Side chains at the interface between a minibinder and CitB

The surface that this binder covers on CitB, a transcriptional regulatory protein from Gammaproteobacteria, combines a helical face, where hydrophobic side chains lie among acidic ones, with a largely hydrophobic strand that runs into an aromatic and basic loop. All structures and changes in binding described here are computed predictions that no measurement has confirmed.

The target sequence, which may be a single domain of the protein: MDSITTLIVEDEPMLAEILVDTIKLFPQFSIVGIADKLESAKKQIRLYQPQLILLDNFLPDGKGIDLIRHTISTNYTGRIIFHYRRQS

The starting minibinder, 93 residues long: MSIKEKLKELVRALMKLQDEFSDEEYDYGFGPDLERDEDGERVFFVVFYRVPKGVGNLDALERAEEIVVLRVPASAPVADMVARVRREAERRQ

Co-folded model of the target and the binder:
């Protein structure tokens, strides 16, 4: 069974821990990394080519939409899911 | 139950709903968050939404259909939040 490789992009440690623990209960998902800021997320996308990115609206070094724009410029083909979106 | 445990229960329930409702037409997403109100009291922010499959991530953001957006006291029962999310998602079918 193929799993969906997942990158968590979340700077709040409690929520990141909760996402990790909860995603592990769903065997169709496989966590490949956790990024707590935009630059780390960009590196891990390049490294792991995750099929799914769970993305927070705000990060210490930028906005969630900045990551979406970066993924377009690098032809990322996976899916990005926000848990909250705020238009900038 | 602690705020952490309640948030974990909420995330688990929302992921279960996401899995239940996902189909060939839509991807479902959710986002619990923890906020503070103007009095400093903890508030859960809950969103559950869907986007059409087959569109890029920027277009998906523009086409996102919010099923429910809630701000409720963290003291509120998780089951009530989940029931409201389920009810609103079912109305879209």
């Amino acid at each position: 069974m193929d799993s969906i490789t997942t990158l968590i992009v979340e700077d709040e440690p409690m929520l990141a821990e909760i996402l990790v623990d909860t995603i592990k209960l769903f065997p169709q998902f496989s966590i490949v990394g956790i990024a707590d800021k935009l630059e780390s997320a960009k590196k891990q996308i390049r490294l792991y080519q995750p099929q799914l990115i769970l993305l927070d609206n705000f990060l210490p070094d930028g906005k969630g939409i900045d990551l979406i724009r970066h993924t377009i410029s690098t032809n990322y083909t996976g899916r990005i899911i926000f848990h909250y979106r705020r238009q900038s | 139950m602690s705020i952490k445990e309640k948030l974990k229960e909420l995330v688990r329930a929302l992921m279960k709903l996401q899995d239940e409702f996902s189909d060939e037409e839509y991807d479902y997403g959710f986002g619990p968050d923890l906020e503070r109100d103007e009095d400093g009291e903890r508030v859960f922010f809950v969103v559950f939404y869907r986007v059409p499959k087959g569109v890029g991530n920027l277009d998906a953001l523009e086409r996102a259909e919010e099923i429910v957006v809630l701000r409720v006291p963290a003291s509120a029962p998780v089951a009530d939040m989940v029931a409201r999310v389920r009810r609103e998602a079912e109305r879209r079918q």

At the start, the binder's first helix lies along target residues M14 to Q28. Its first two strands and second helix gather around target residues G78 to F82. Each candidate is made from the running best, initially this starting design, and compared with it. Residues belong to the binder unless identified as the target's.

If M15F+D23T+F45W were made, binding would probably be about the same. In the first helix, F15 keeps the methionine's contacts with target T22, I23 and F26 and also reaches target F29. In the second strand, W45 trades a faint contact with target Y84 for packing against target R86, while loop position 23 stays out of contact. The added contacts bring no evident benefit, and the starting design is kept.

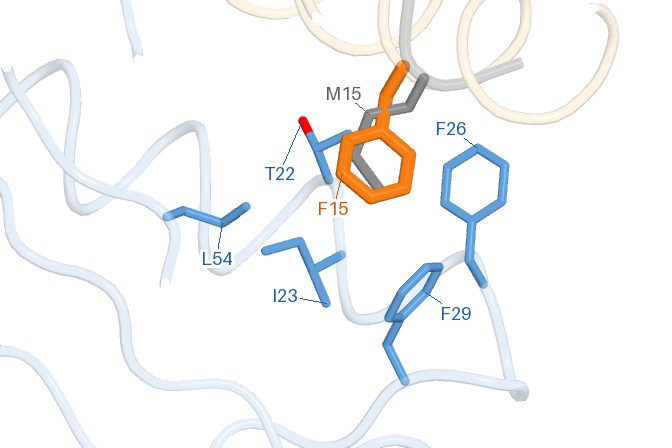
M15F beside target T22, I23, F26 and F29, with the old side chain gray, the new one orange and target residues blue. These views use one predicted model apiece and draw its polar contacts as dashes; the discussion ignores those that don't recur across predictions.

For R12L+D27K+R71Q, the computed verdict is detrimental. D27, in the first strand, forms a salt bridge with target R79, and lysine turns that pairing into a meeting of positive charges, a plausible cause of the decline. L12 in the first helix also loses target L25 while keeping target T22. Position 71 in the third strand makes no lasting contact either way.

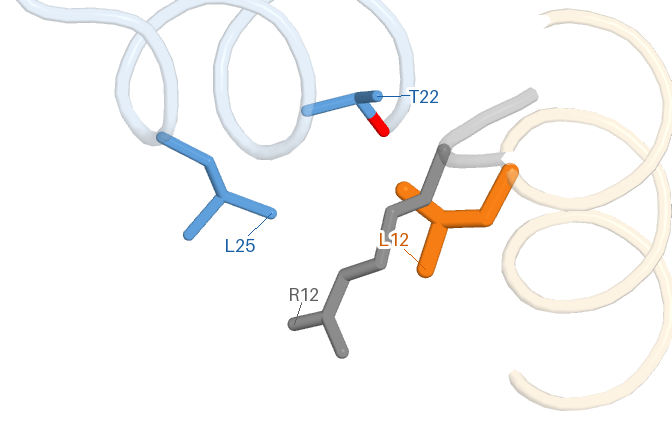
R12L beside target T22 and L25.

The predicted binding outlook for Y28E+P32L+V47E is negative. In the first strand, E28 loses a faint contact with target I81, and L32 gains a backbone hydrogen bond with target H83. In the second, E47 gains a salt bridge with target R85. The first helix, however, loses contacts with target M14, L15 and I18, which may outweigh the new bonds.

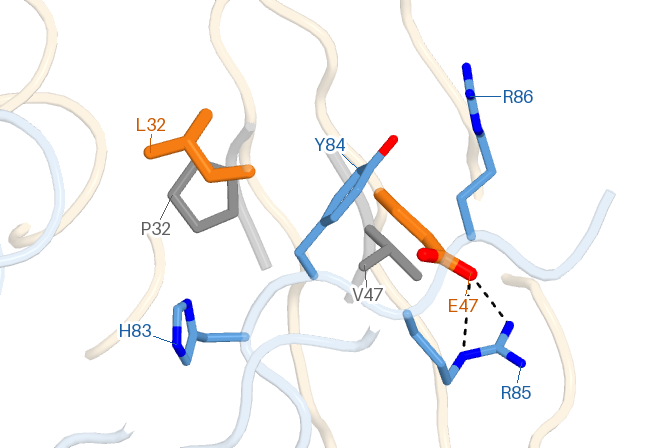
V47E and P32L beside target H83, Y84, R85 and R86.

The L7V+Y49T+A60V candidate is predicted to engage the target far less strongly than the running best. It cannot be placed reliably on the target, so only the old contacts can guide us. L7 in the first helix rests against target L15 and I18, and Y49 in the second strand both lies against target F82 and hydrogen bonds to its backbone. Shorter side chains probably cannot span those gaps, though the change at A60, a second-helix residue that grazes target R79, may also contribute.

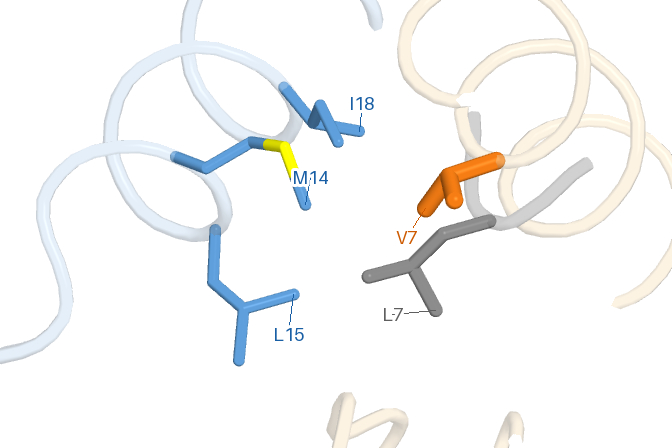
L7V beside target M14, L15 and I18.

With D19T+D27Q+F45W, binding would be expected to stay much as it is. T19 in the first helix gives up a hydrogen bond to target Q28, and W45 again meets target R86. Q27 exchanges the salt bridge with target R79 for contact with target I81, suggesting that this bridge is replaceable. The starting design remains the running best.

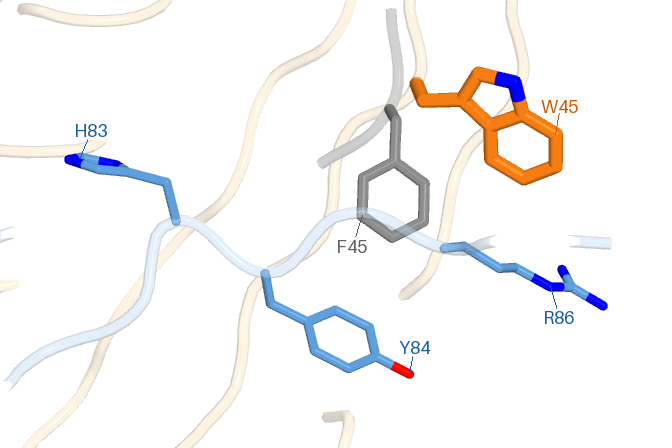
F45W beside target H83, Y84 and R86.

The prediction for L7I+A60T comes back strongly detrimental, with no dependable model of the complex. Both new side chains branch at the beta carbon, a shape that helices tend to disfavor. Isoleucine may fit poorly where leucine meets target L15 and I18, or threonine may disturb the second helix near target R79. The two possibilities cannot be separated here.

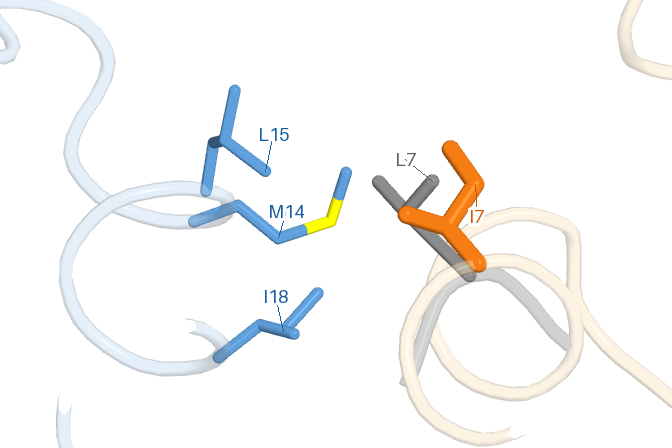
L7I, overlaid on the earlier design's pose, beside target M14, L15 and I18.

For R12Q+D27L+P32A, the modelled outlook is positive. Q12 preserves the arginine's contacts with target T22 and L25. L27 replaces the salt bridge with packing against target R79 and I81, a reminder that an arginine's stem offers nonpolar surface. A32 makes a backbone hydrogen bond to target H83, which proline only brushes, and F30 settles against the same histidine. Removing proline frees a backbone amide and may let the strand sit better, although the credit belongs to the set. All three mutations pass into the new running best.

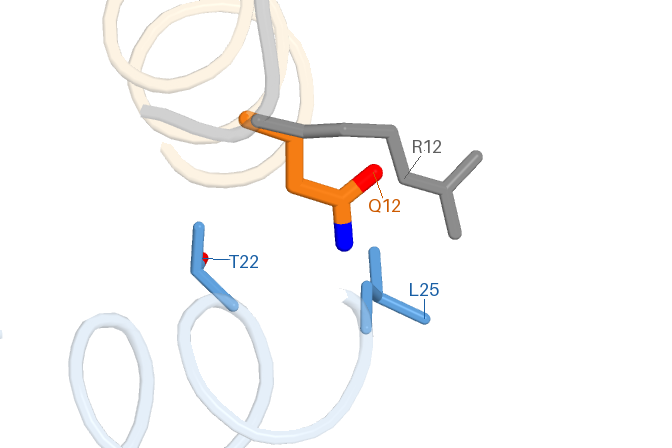
R12Q beside target T22 and L25.

The M15F+F45W candidate is computed to bind about as strongly as the running best. F15 again adds target F29, and W45 adds target R85 to the phenylalanine's contacts with target Y84 and R86. Larger rings touch more of the target without an apparent gain, and the pair is set aside.

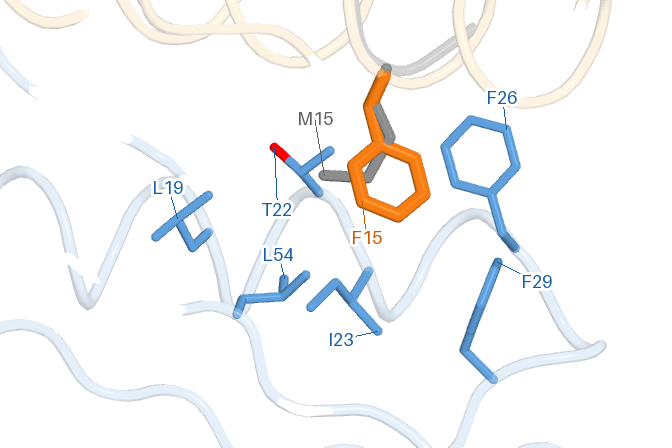
M15F beside target T22, I23, F26 and F29.

Making F45W+A64M+E66K is expected to improve binding. W45 again spans target Y84, R85 and R86. In the third strand, K66 lies against target Y84, where glutamate only skims target Y84 and R86, and loop position 64 has no stable contact before or after. Elsewhere, E35 in the first strand gains a salt bridge with target R86, perhaps because E66 no longer competes for it. Since F45W has so far appeared in neutral candidates, its companions probably matter. The three mutations are carried forward.

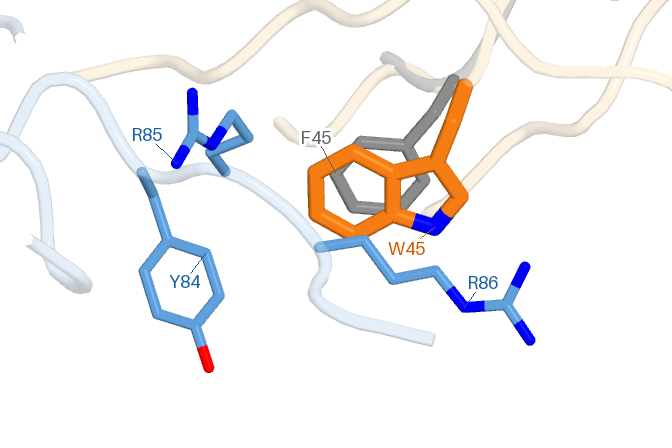
F45W beside target Y84, R85 and R86.

The computed verdict on K8L+G31Y+K66S is strongly detrimental, and no trustworthy bound arrangement emerges. K8 in the first helix normally lies against target I18 and forms a salt bridge with target D21, which leucine cannot do. Tyrosine may crowd the place where G31, in the first strand, passes target H83 and Y84, while serine may fall short of the contact K66 makes with target Y84.

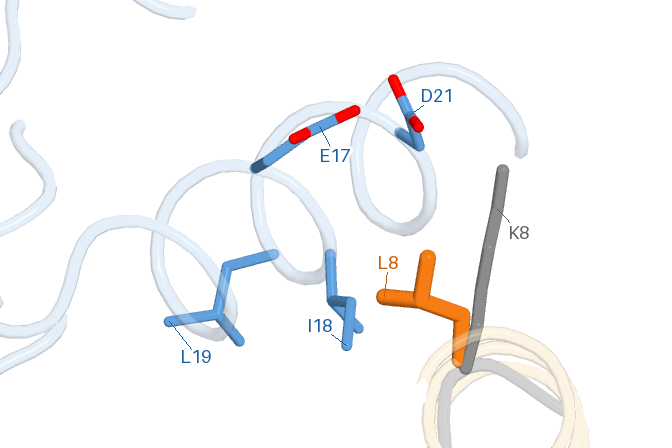
K8L, overlaid on the earlier design's pose, beside target E17, I18 and D21.

K4E+Q18T+L61I has a sharply negative predicted outlook. In the first helix, E4 still touches target M14 but loses the salt bridge to target E17, and T18 loses a slight contact with target I81. In the second helix, I61 keeps target F82 but lets go of target I65. M15 also slips off target I23. Charge reversal and looser packing are both plausible causes.

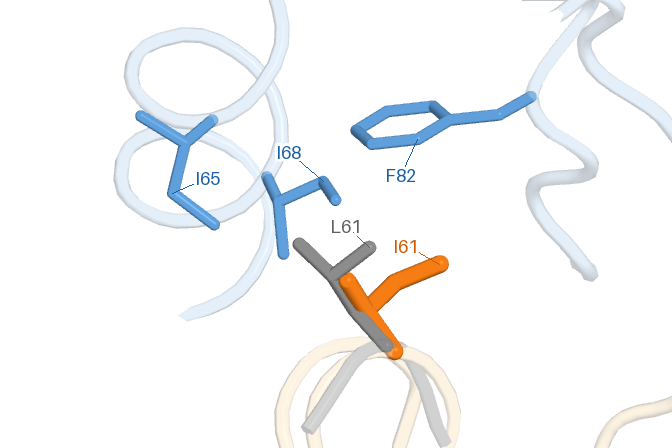
L61I beside target I65, I68 and F82.

The K8L+Q12D+K66I candidate is predicted to bind far more weakly than the running best, and its position on the target is uncertain. Leucine again removes the charge that pairs with target D21. Aspartate adds a negative charge near that same acid, where Q12 meets target T22 and L25, and isoleucine replaces the lysine lying against target Y84. K8L is a recurring suspect, but position 66 changes alongside it both times.

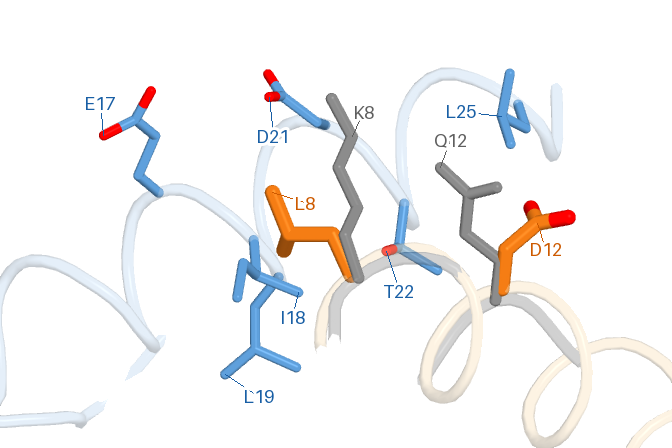
K8L and Q12D, overlaid on the earlier design's pose, beside target I18, D21, T22 and L25.

If G31V+N57R were made, predicted binding would be severely compromised, with no convincing complex to inspect. N57 in the second helix hydrogen bonds to target R79 and to the backbone of target G78 and I80. A long arginine is unlikely to reproduce this network around a short amide. Valine also adds bulk where glycine passes target H83 and Y84, so either mutation could be responsible.

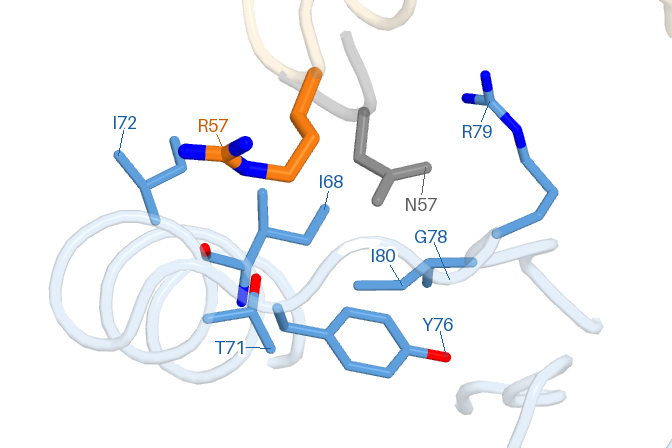
N57R, overlaid on the earlier design's pose, beside target G78, R79 and I80.

D19E+E35Q is computed to be inconsequential. Position 19 now only brushes target F26 and Q28, whichever acid it carries. Q35 loses the salt bridge with target R86 at no evident cost, so that bridge alone probably does not explain the gain from F45W+A64M+E66K. The running best is unchanged.

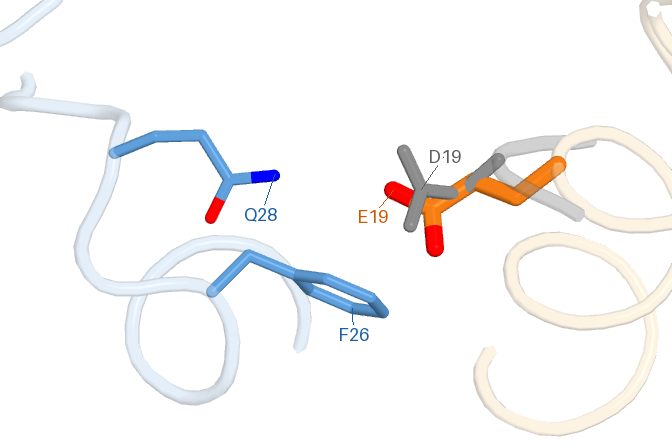
D19E beside target F26 and Q28.

The predicted outlook for D33R+A60I is strongly positive. D33, in the first strand, hardly meets target R85, whereas R33 forms salt bridges with target E10 and D56 and lies against target L15 and R85. Pairing with those acids apparently outweighs the nearby positive charge of target R85. I60 reaches target I80 and F82, hydrophobic surface that alanine leaves untouched. Although N57 and L58 lose some packing, both mutations enter the running best, their separate shares unknown. Beta branching is evidently acceptable at position 60, which shifts suspicion for the earlier losses toward position 7.

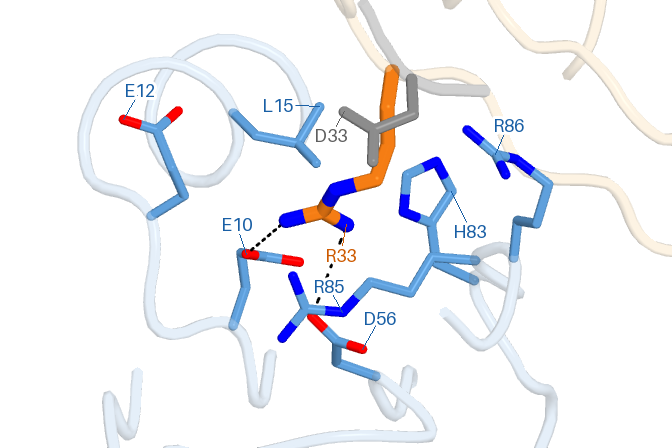
D33R beside target E10, L15, D56 and R85.

The G31V+R33D+L61A candidate is modelled as engaging the target far less strongly than the running best, and it finds no reliable placement. Aspartate would face target E10 and D56 with their own charge, and alanine would remove most of the side chain that covers target F82 and Y84. Valine may again crowd the strand near target H83.

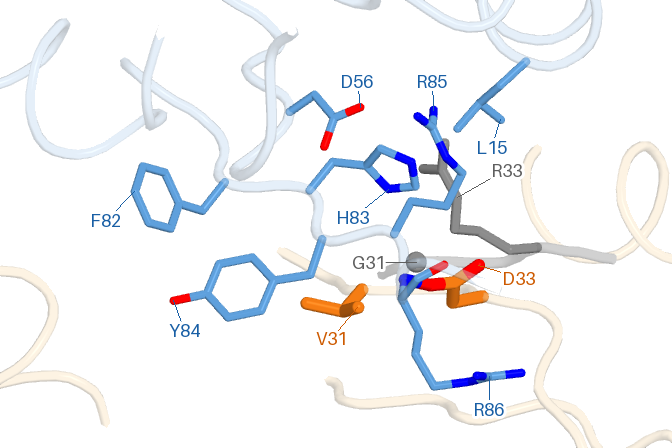
R33D and G31V beside target D56, H83, Y84 and R85.

With K8F+L27I+E35K, binding would be expected to suffer greatly, and the bound geometry is unresolved. Phenylalanine cannot pair with target D21, isoleucine reshapes the side chain resting on target R79, and K35 would bring a positive charge to target R86 in place of a salt bridge. Tolerance of a neutral glutamine at position 35 need not extend to a reversed charge.

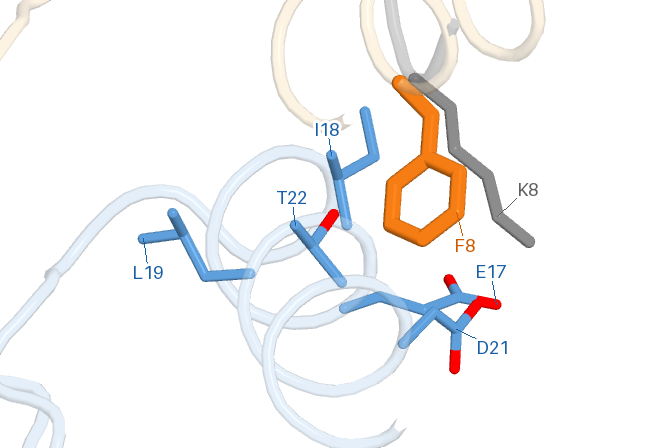
K8F, overlaid on the earlier design's pose, beside target E17, I18, D21 and T22.

For Y49V+L58M+I60L, the predicted verdict is strongly detrimental, again without a credible complex. Valine cannot supply the tyrosine's hydroxyl or its ring against target F82 and Y84. The other mutations keep the second helix hydrophobic but change its shape where L58 meets target I68 and I60 meets target I80 and F82. Loss of the tyrosine is a reasonable, unproven explanation.

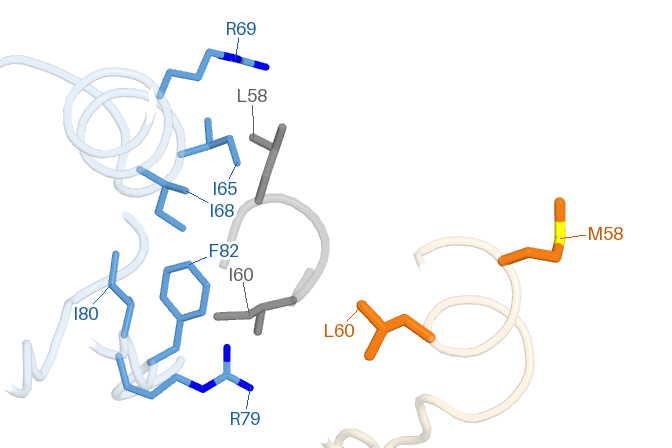
I60L and L58M, overlaid on the earlier design's pose, beside target I68, I80 and F82.

The best design overall carries R12Q+D27L+P32A+D33R+F45W+A60I+A64M+E66K. It is predicted to bind far better than the start, and its interface is modelled with confidence.

Its sequence: MSIKEKLKELVQALMKLQDEFSDEEYLYGFGARLERDEDGERVFWVVFYRVPKGVGNLDILERMEKIVVLRVPASAPVADMVARVRREAERRQ

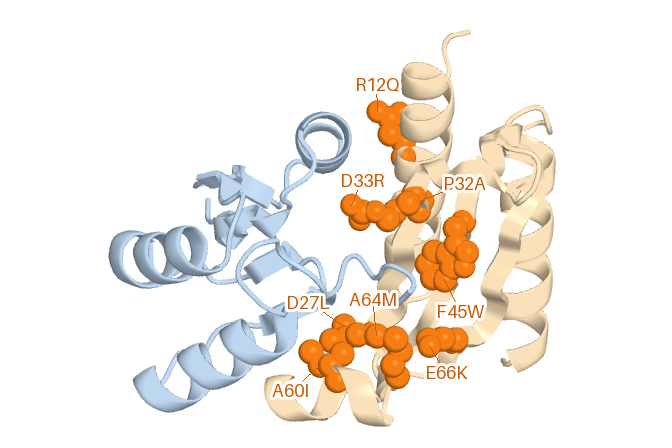
The whole final complex, with the target pale blue, the binder pale orange and the side chains that differ from the start shown as orange spheres.

Against the target's helical face, the predictions favor hydrophobic L7, V11 and M15, flanked by K4 and K8 to pair with target E17 and D21. Around the target's strand, they favor hydrogen bonds from N57 and Y49, with L27, I60 and L61 supplying nonpolar packing and L58 meeting target I68 nearby. Beside the target's loop, they favor small residues at 31 and 32, an arginine at 33 that reaches target E10 and D56, and W45, M64 and K66 gathered around target Y84. Because the mutations come in groups, each of these preferences is an inference.

The predictions argue against removing the first helix's interface lysines, reversing charges in salt bridges, placing beta-branched residues at 7, enlarging G31, and replacing Y49 or N57. Extra bulk at 15 or 45 appears to offer little in itself. The largest predicted gain comes when side chains that scarcely reach the target give way to ones that match the surface in front of them, a positive charge for its acidic pair and a hydrophobic group for its strand.